The starting design is an 86-residue helical minibinder that lays its first two helices against a largely helical face of a GIY-YIG nuclease family protein from Pseudomonadota.

Target sequence: MTDWQQPWFVYLLECTSGRIYTGVTPVVDRRITQHVKGRGALFTKINRPTRLLAAKPFASQHEAMKIEKQVKKAGAVEKRTLAAIWASQHPLSPDAQALFNS

Starting binder sequence: PSKKELEEARADMLIRQRAQTFNLTKRIVRKRKKQGVGVPLMKLAVKVLRVDKNELISHFPKEKTEKLVKEYDEFIEELEEAIRAQ

In silico complex, binder last:
């Protein structure tokens, strides 16, 4: 448990055609479920999400939103490299892939 | 343990996790820099590193983080120098 109340996550989803969606949320599993059910964002309604690449916690929504903005601007190679770094230090739950297969 | 001791142990643990993430970031970014493809990654990394550094400064006692903050500053400068050289 951090000294701040609730971490906010910047997360990256791989979608069909290899496109990457970047978002923020305080609750990763719930947000992924919304995306999978077509309730997440226009981007992920058009580009069906296929897996979670990474989720990195930040101390606040404000900090997470600042990083989300920068990551959205990055190219796919940079997004994937960043996701690999984040996933190595913040391992994804074993159940994360199962959310996409249901 | 006292409330204060529990809070200090939690802070120490979180700072150690931050240091581990930072060291991994350094290794990967340096590897991509050596491969000759990395300016866009270095620019993104600097932005993320600055936010991570500001979180350390804002959310933990200075005496616990000052060494790690210095390491952040040194690596950010290393990246910015590399960006300028291209």
């Amino acid at each position: 448990m951090t000294d701040w109340q609730q971490p906010w996550f910047v997360y990256l989803l791989e979608c069909t055609s290899g496109r990457i969606y970047t978002g923020v949320t305080p609750v990763v599993d719930r947000r992924i479920t919304q995306h999978v059910k077509g309730r997440g964002a226009l981007f992920t309604k058009i580009n069906r999400p296929t897996r979670l690449l990474a989720a990195k916690p930040f101390a606040s929504q404000h900090e997470a939103m600042k990083i989300e903005k920068q990551v959205k601007k990055a190219g796919a190679v940079e997004k994937r490299t960043l996701a690999a770094i984040w996933a190595s230090q913040h391992p994804l739950s074993p159940d994360a892939q199962a959310l996409f297969n249901s | 343990p006292s409330k204060k001791e529990l809070e200090e142990a939690r802070a120490d643990m979180l700072i150690r996790q931050r240091a581990q993430t930072f060291n991994l970031t350094k290794r990967i970014v340096r590897k991509r820099k050596k491969q000759g493809v990395g300016v866009p990654l270095m620019k993104l990394a600097v932005k993320v590193l600055r936010v991570d550094k500001n979180e350390l400064i804002s959310h933990f006692p200075k005496e616990k983080t000052e060494k790690l903050v210095k390491e952040y500053d040194e690596f950010i400068e290393e990246l910015e120098e590399a960006i300028r050289a291209q």

Binder helix 1 runs along target Thr81, Ile85, Ser88 and Gln89. Helix 2 covers a nonpolar patch formed by target Ile67, Val71, Leu82 and Trp86. All structures and binding effects here are computed, and none comes from experiment. Each trial edits the template, meaning the best binder so far, and is compared with it.

Problem 1. Binder Arg10, in helix 1, grazes target Met1, Thr2 and Asp3. What does p.Arg10Trp do?

Solution. Predicted binding is essentially unchanged, so the template stays. Tryptophan finds no lasting partner, perhaps because the target's terminal loop offers it no pocket.

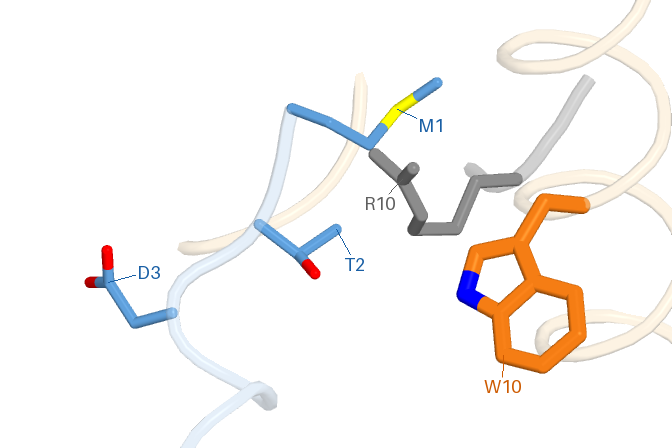
The p.Arg10Trp edit near target Met1, Thr2 and Asp3, with the old side chain gray, the new one orange and target residues blue. These views use one predicted model apiece and draw its polar contacts as dashes; some don't hold up in repeat predictions, and the text doesn't count them.

Problem 2. Binder Arg32 (helix 1) hydrogen-bonds to target Thr81, and binder Lys47 (helix 2) rests against target Gln70. How does p.Arg32Leu/p.Lys47Pro fare?

Solution. It is predicted to bind more tightly and becomes the template. Leucine only brushes target Thr81, while proline keeps the contact with target Gln70. These contacts do not explain the gain, and neither edit can be credited alone.

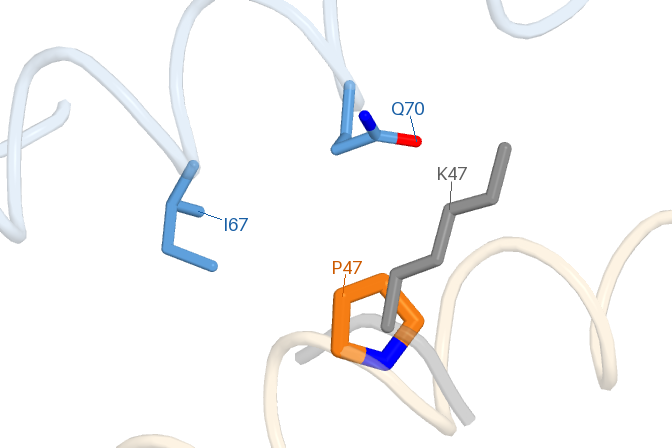
The p.Lys47Pro edit beside target Ile67 and Gln70.

Problem 3. In helix 1, binder Thr21 and Thr25 both hydrogen-bond to target Gln89, the former through its backbone. What follows from p.Thr21Ile/p.Thr25Tyr?

Solution. The result is a large predicted loss. Isoleucine still touches target Gln89, and tyrosine meets target Ile85 and hydrogen-bonds to target Trp86. However, both bonds to Gln89 disappear and binder Val48 loses contact with Trp86, which the new contacts apparently cannot offset.

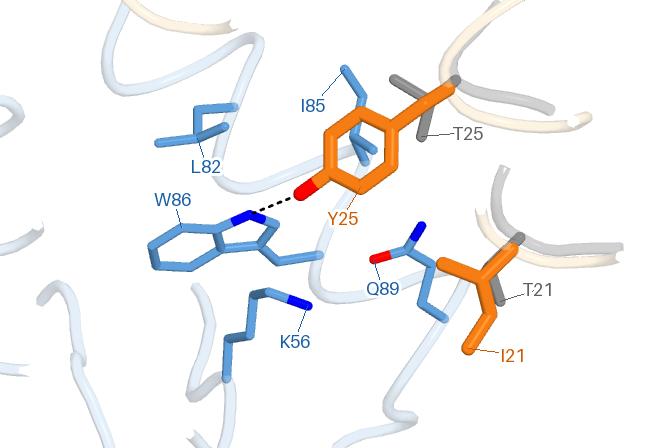
The p.Thr21Ile/p.Thr25Tyr edits with target Ile85, Trp86 and Gln89.

Problem 4. In helix 2, binder Leu44 nestles among target Gln70, Val71, Glu78 and Leu82, while binder His59 touches target Trp4. What is the effect of p.Leu44Gly/p.His59Lys?

Solution. The pair is strongly disfavored by the calculation, and no reliable binding arrangement emerges. Glycine probably leaves the leucine's nonpolar site empty, though the lysine may contribute.

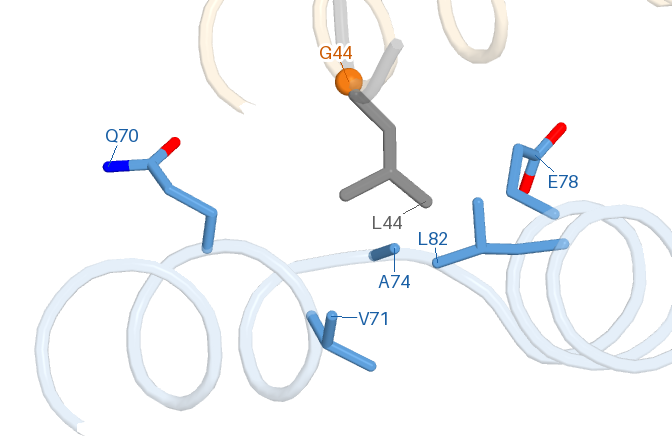
The p.Leu44Gly edit, overlaid on the template's pose, with target Gln70, Val71 and Leu82.

Problem 5. Binder Glu55, in helix 2, touches target Ala59 and hydrogen-bonds to its backbone, but lies near the like-charged target Glu63. How does p.Glu55Leu compare?

Solution. Predicted binding is greatly reduced. Leucine still touches Ala59 but cannot form the bond, and binder Val48 loses target Trp86. The hydrogen bond seems worth more than relief from charge repulsion.

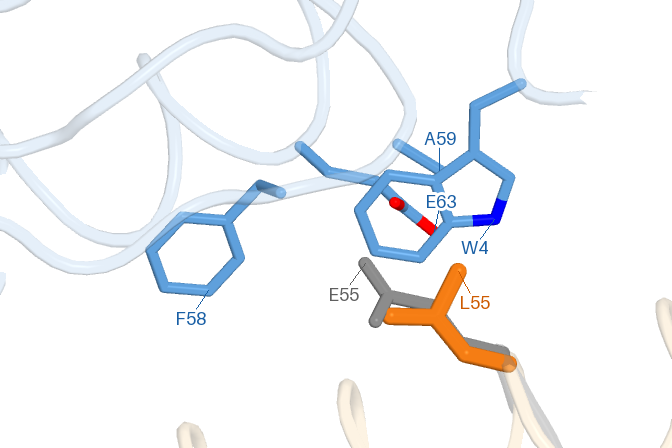
The p.Glu55Leu edit near target Phe58, Ala59 and Glu63.

Problem 6. Binder Pro47 leans on target Gln70. What happens with p.Pro47Leu?

Solution. This variant is predicted to bind more weakly. Leucine reaches target Ile67 as well as Gln70, but binder Leu44 loses target Glu78 and binder Val48 loses target Trp86. Although proline usually strains a helix, its compact ring may help seat the neighboring side chains here.

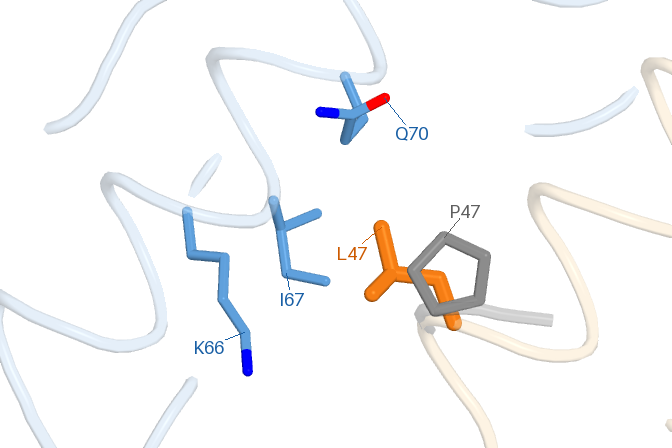
The p.Pro47Leu edit with target Lys66, Ile67 and Gln70.

Problem 7. Binder Leu14, in helix 1, has no regular target partner, whereas binder Leu44 contacts target Val71, Leu82 and their neighbors. What does p.Leu14Phe/p.Leu44Lys do?

Solution. The predicted effect is strongly negative, and the binder cannot be placed with confidence. Burying lysine's charge against nonpolar side chains is the likelier cause, although the edits are not tested separately.

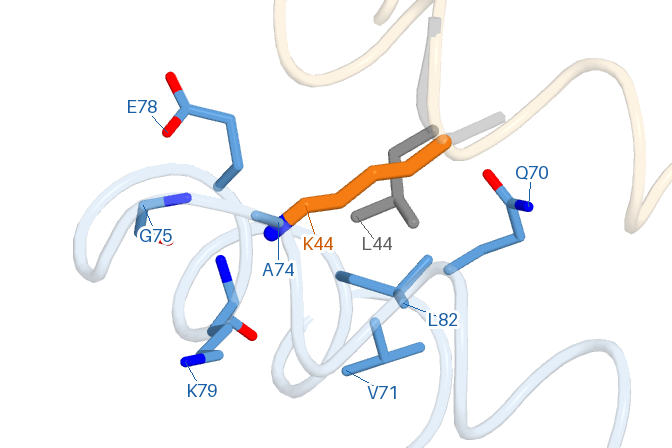
The p.Leu44Lys edit, superimposed on the template's pose, near target Val71, Glu78 and Leu82.

Problem 8. Binder Val48 touches target Ile67 and Trp86, one helical turn from where binder Leu44 meets target Val71 and Leu82. How does p.Leu44Val/p.Val48Trp fare?

Solution. Predicted binding is sharply reduced. Valine keeps most of the leucine's partners, and tryptophan reaches target Lys56, Leu82, Ile85 and Trp86. Yet binder positions 48 and 51 both lose target Ile67, suggesting that the redistributed bulk unseats helix 2.

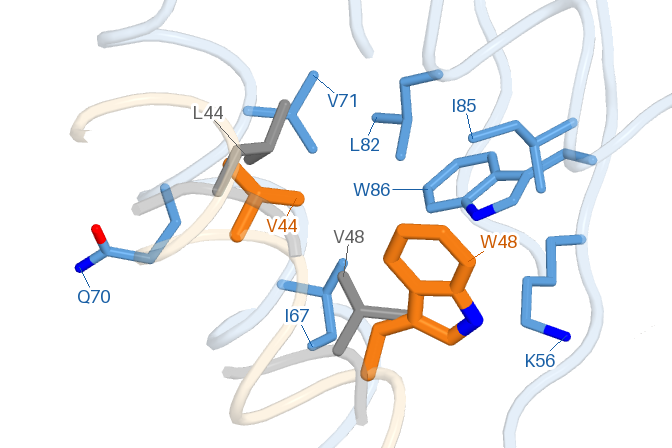
The p.Leu44Val/p.Val48Trp edits among target Ile67, Val71, Leu82 and Trp86.

Problem 9. Binder Val48 lies against target Ile67 and Trp86, while binder Tyr72, in helix 3, makes no sustained target contact. What comes of p.Val48Ile/p.Tyr72Ile?

Solution. The pair gives a predicted gain, and both edits enter the template. Binder Ile48 meets target Ile67 and Leu82, while binder Ile72 stays off the interface. One extra carbon plausibly fills the patch better, but an indirect contribution from helix 3 remains possible.

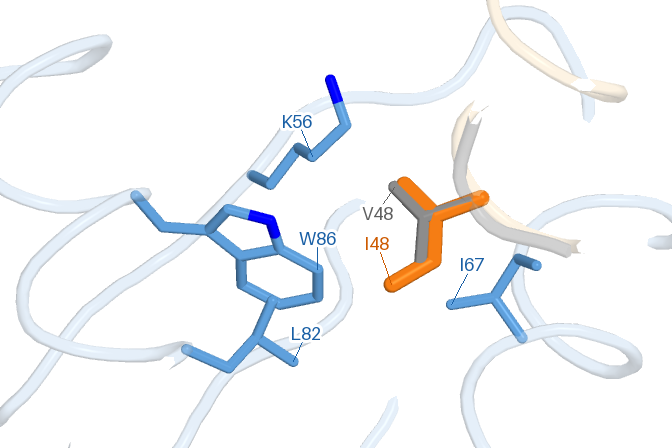
The p.Val48Ile edit with target Ile67, Leu82 and Trp86.

Problem 10. Binder Leu44 and Ile48 share target Leu82, and also touch target Val71 and Ile67, respectively. What is the effect of p.Leu44Glu/p.Ile48Val?

Solution. The variant is predicted to bind far more weakly, with no dependable complex. Valine at binder position 48 is tolerated in earlier templates, so suspicion falls on glutamate, a charge facing nonpolar surface near target Glu78.

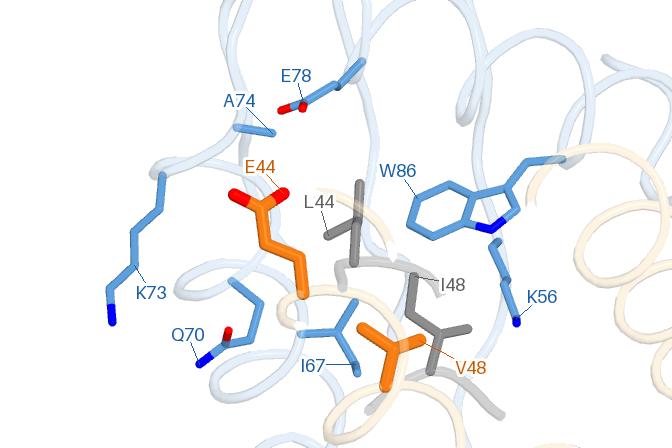
The p.Leu44Glu/p.Ile48Val edits near target Ile67, Gln70 and Glu78.

Problem 11. The same two binder residues cover target Ile67, Val71 and Leu82. How does p.Leu44Lys/p.Ile48Phe compare?

Solution. The calculation heavily disfavors it and leaves the binder's position uncertain. Lysine would be costly to bury, and phenylalanine may crowd a space suited to isoleucine.

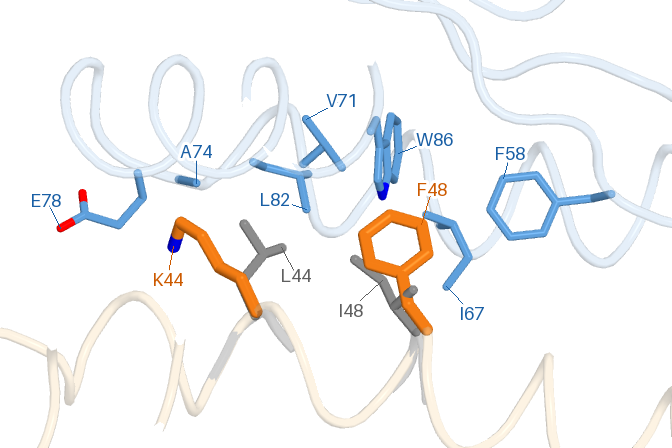
The p.Leu44Lys/p.Ile48Phe edits, overlaid on the template's pose, with target Ile67, Val71 and Leu82.

Problem 12. Binder Met13, in helix 1, lacks a stable target contact, while binder Leu44 sits against target Val71 and Leu82. What follows from p.Met13Leu/p.Leu44Gly?

Solution. The predicted loss is large, and no trustworthy binding mode appears. Glycine gives this result with two different companion edits, which points to removal of the Leu44 side chain as the cause.

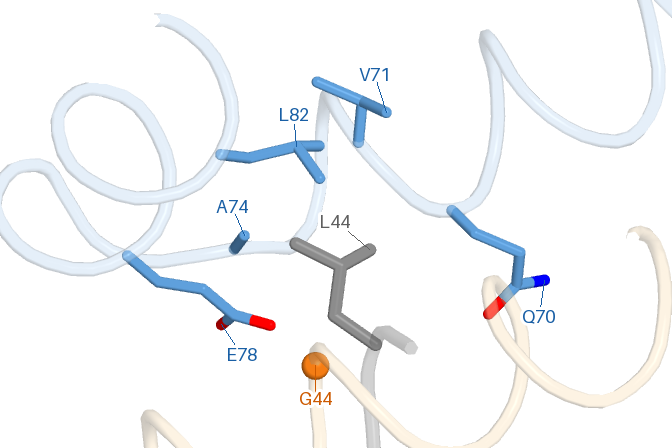
The p.Leu44Gly edit beside target Gln70, Val71 and Leu82.

Problem 13. Binder Thr21 touches target Gln89 and forms a backbone hydrogen bond with it. What does p.Thr21Asn do?

Solution. Predicted binding is improved, and the edit is carried forward. Asparagine keeps the same contacts, so they do not explain the gain. Its small amide may simply suit this polar spot better than branched threonine.

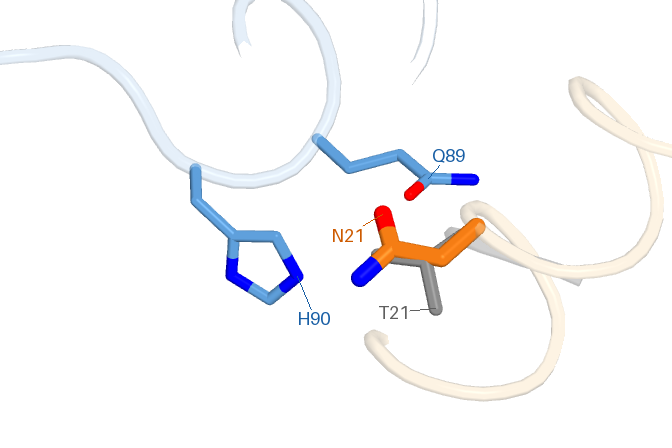
The p.Thr21Asn edit with target Gln89 and His90.

Problem 14. Binder Phe60, in the loop after helix 2, has no persistent target partner. What happens with p.Phe60Tyr?

Solution. The predicted effect is neutral, and the edit is not kept. Tyrosine hydrogen-bonds to target Asp3, which also gains a salt bridge with binder Arg18. Such peripheral bonds may merely replace bonds to water.

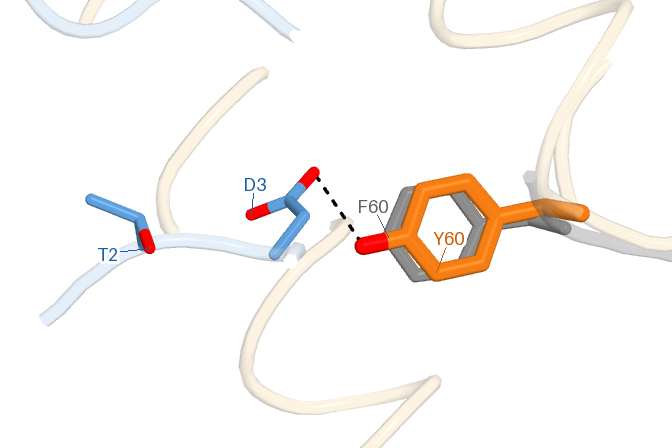
The p.Phe60Tyr edit near target Thr2 and Asp3.

Problem 15. At opposite ends of helix 2, binder Pro40 touches target Glu78 and binder His59 hydrogen-bonds to target Trp4. How does p.Pro40Arg/p.His59Tyr fare?

Solution. Predicted binding is about the same, and the template stands. Arginine touches Glu78 without forming a salt bridge, and tyrosine trades Trp4 for target Ala59. Both helix ends appear tolerant.

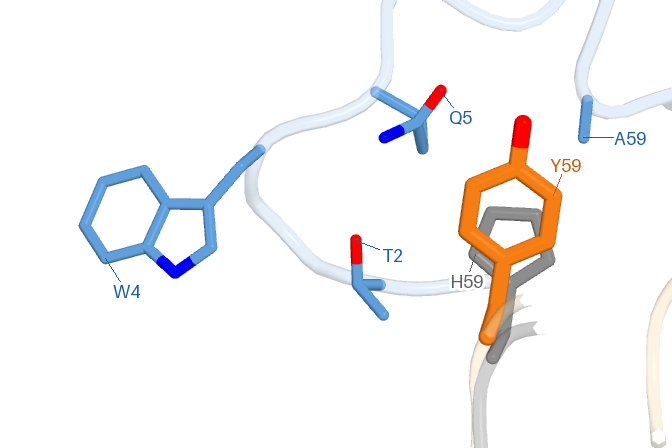
The p.His59Tyr edit with target Trp4 and Ala59.

Problem 16. Binder Leu24, in helix 1, skims target Ile85, Ser88 and Gln89. What is the effect of p.Leu24Val?

Solution. It is neither favored nor disfavored by the calculation, so leucine stays. Valine still brushes target Ser88 and Gln89, and there is probably little packing to lose.

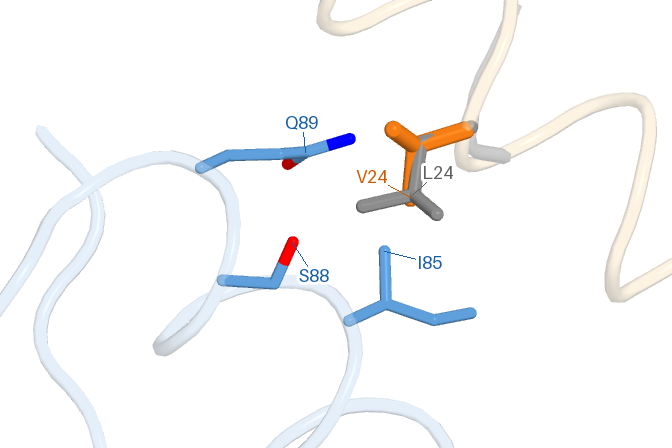
The p.Leu24Val edit beside target Ile85, Ser88 and Gln89.

Problem 17. Binder Asn21 rests on target Gln89 and makes a backbone hydrogen bond to it. What comes of p.Asn21Leu?

Solution. Predicted binding is reduced. Leucine reaches target Lys56 and Ile85 as well as Gln89, but binder positions 21 and 25 both lose their bonds to Gln89. As in trial 3, added packing seems a poor exchange for those bonds.

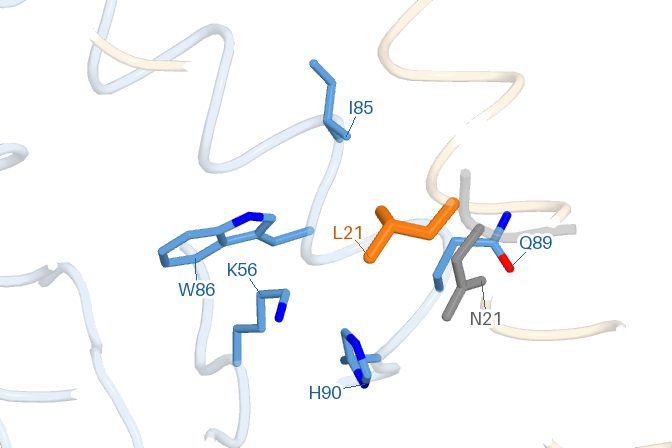
The p.Asn21Leu edit among target Lys56, Ile85 and Gln89.

Problem 18. Early in helix 1, binder Leu6 has no consistent target contact and binder Ala11 touches target Met1. How does p.Leu6Trp/p.Ala11Arg compare?

Solution. There is no clear predicted gain or loss, and neither edit is retained. Tryptophan finds no partner and arginine only grazes Met1, suggesting that this stretch contributes little.

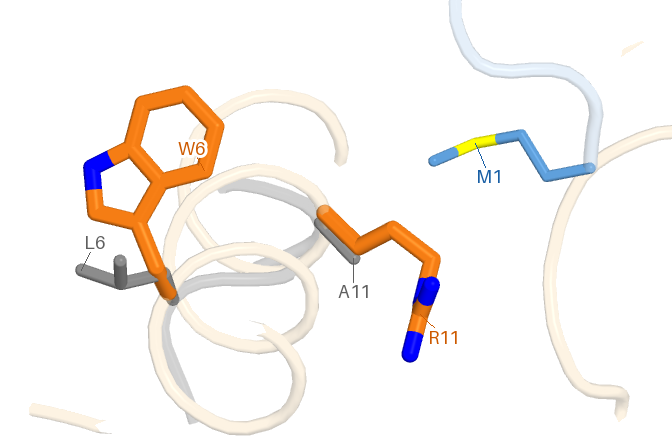
The p.Leu6Trp/p.Ala11Arg edits with target Met1.

Problem 19. Binder Leu24 lightly contacts target Ile85, Ser88 and Gln89, while binder His59 hydrogen-bonds to target Trp4. What does p.Leu24Thr/p.His59Asp do?

Solution. Predicted binding is effectively unchanged, and the template remains. Threonine stays at the margin, while both the aspartate and binder Arg18 are out of contact with Trp4. Those contacts therefore look dispensable.

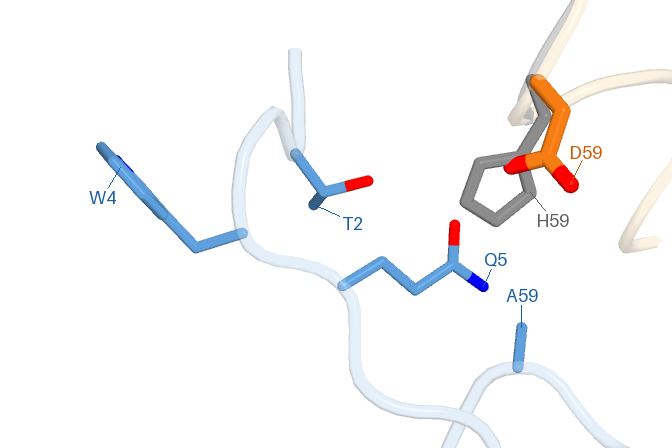
The p.His59Asp edit near target Trp4 and Ala59.

The best design is the template from trial 13, carrying p.Thr21Asn/p.Arg32Leu/p.Lys47Pro/p.Val48Ile/p.Tyr72Ile. It is predicted to bind far more tightly than the starting design, and its interface is modelled with confidence.

Final binder sequence: PSKKELEEARADMLIRQRAQNFNLTKRIVRKLKKQGVGVPLMKLAVPILRVDKNELISHFPKEKTEKLVKEIDEFIEELEEAIRAQ

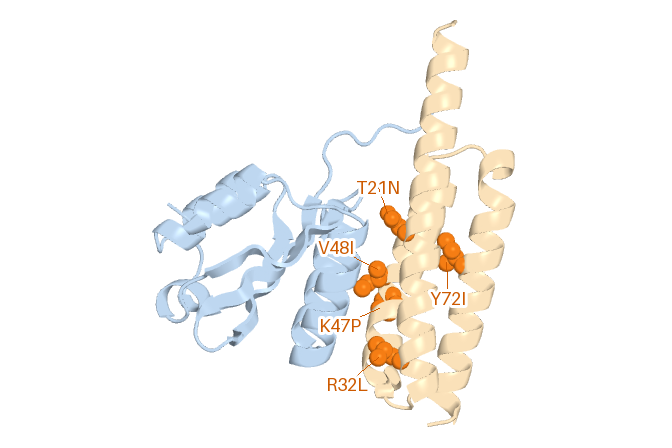
The final complex, with the target pale blue, the binder pale orange and side chains that differ from the start as orange spheres.

Against this target, the predictions favor medium-sized aliphatic side chains on helix 2: binder Leu44 and Ile48, flanked by Pro47 and Val51, covering target Ile67, Val71, Leu82 and Trp86. Polar anchors surround that core. Binder Glu55 bonds to the backbone of target Ala59, and binder Asn21 and Thr25 hold target Gln89. Binder Asp52 also forms a salt bridge with target Lys56, though no trial tests it.

The predictions argue against glycine or a charge at binder position 44 and aromatic bulk at 48, although all that evidence comes from paired edits. They also disfavor leucine at binder positions 21, 47 and 55, even where it adds contacts. Binder positions 6, 10, 11, 24, 40, 59 and 60 accept the substitutions tried with little predicted effect, so a snug core with intact polar anchors appears to matter more than extra contacts at the edges.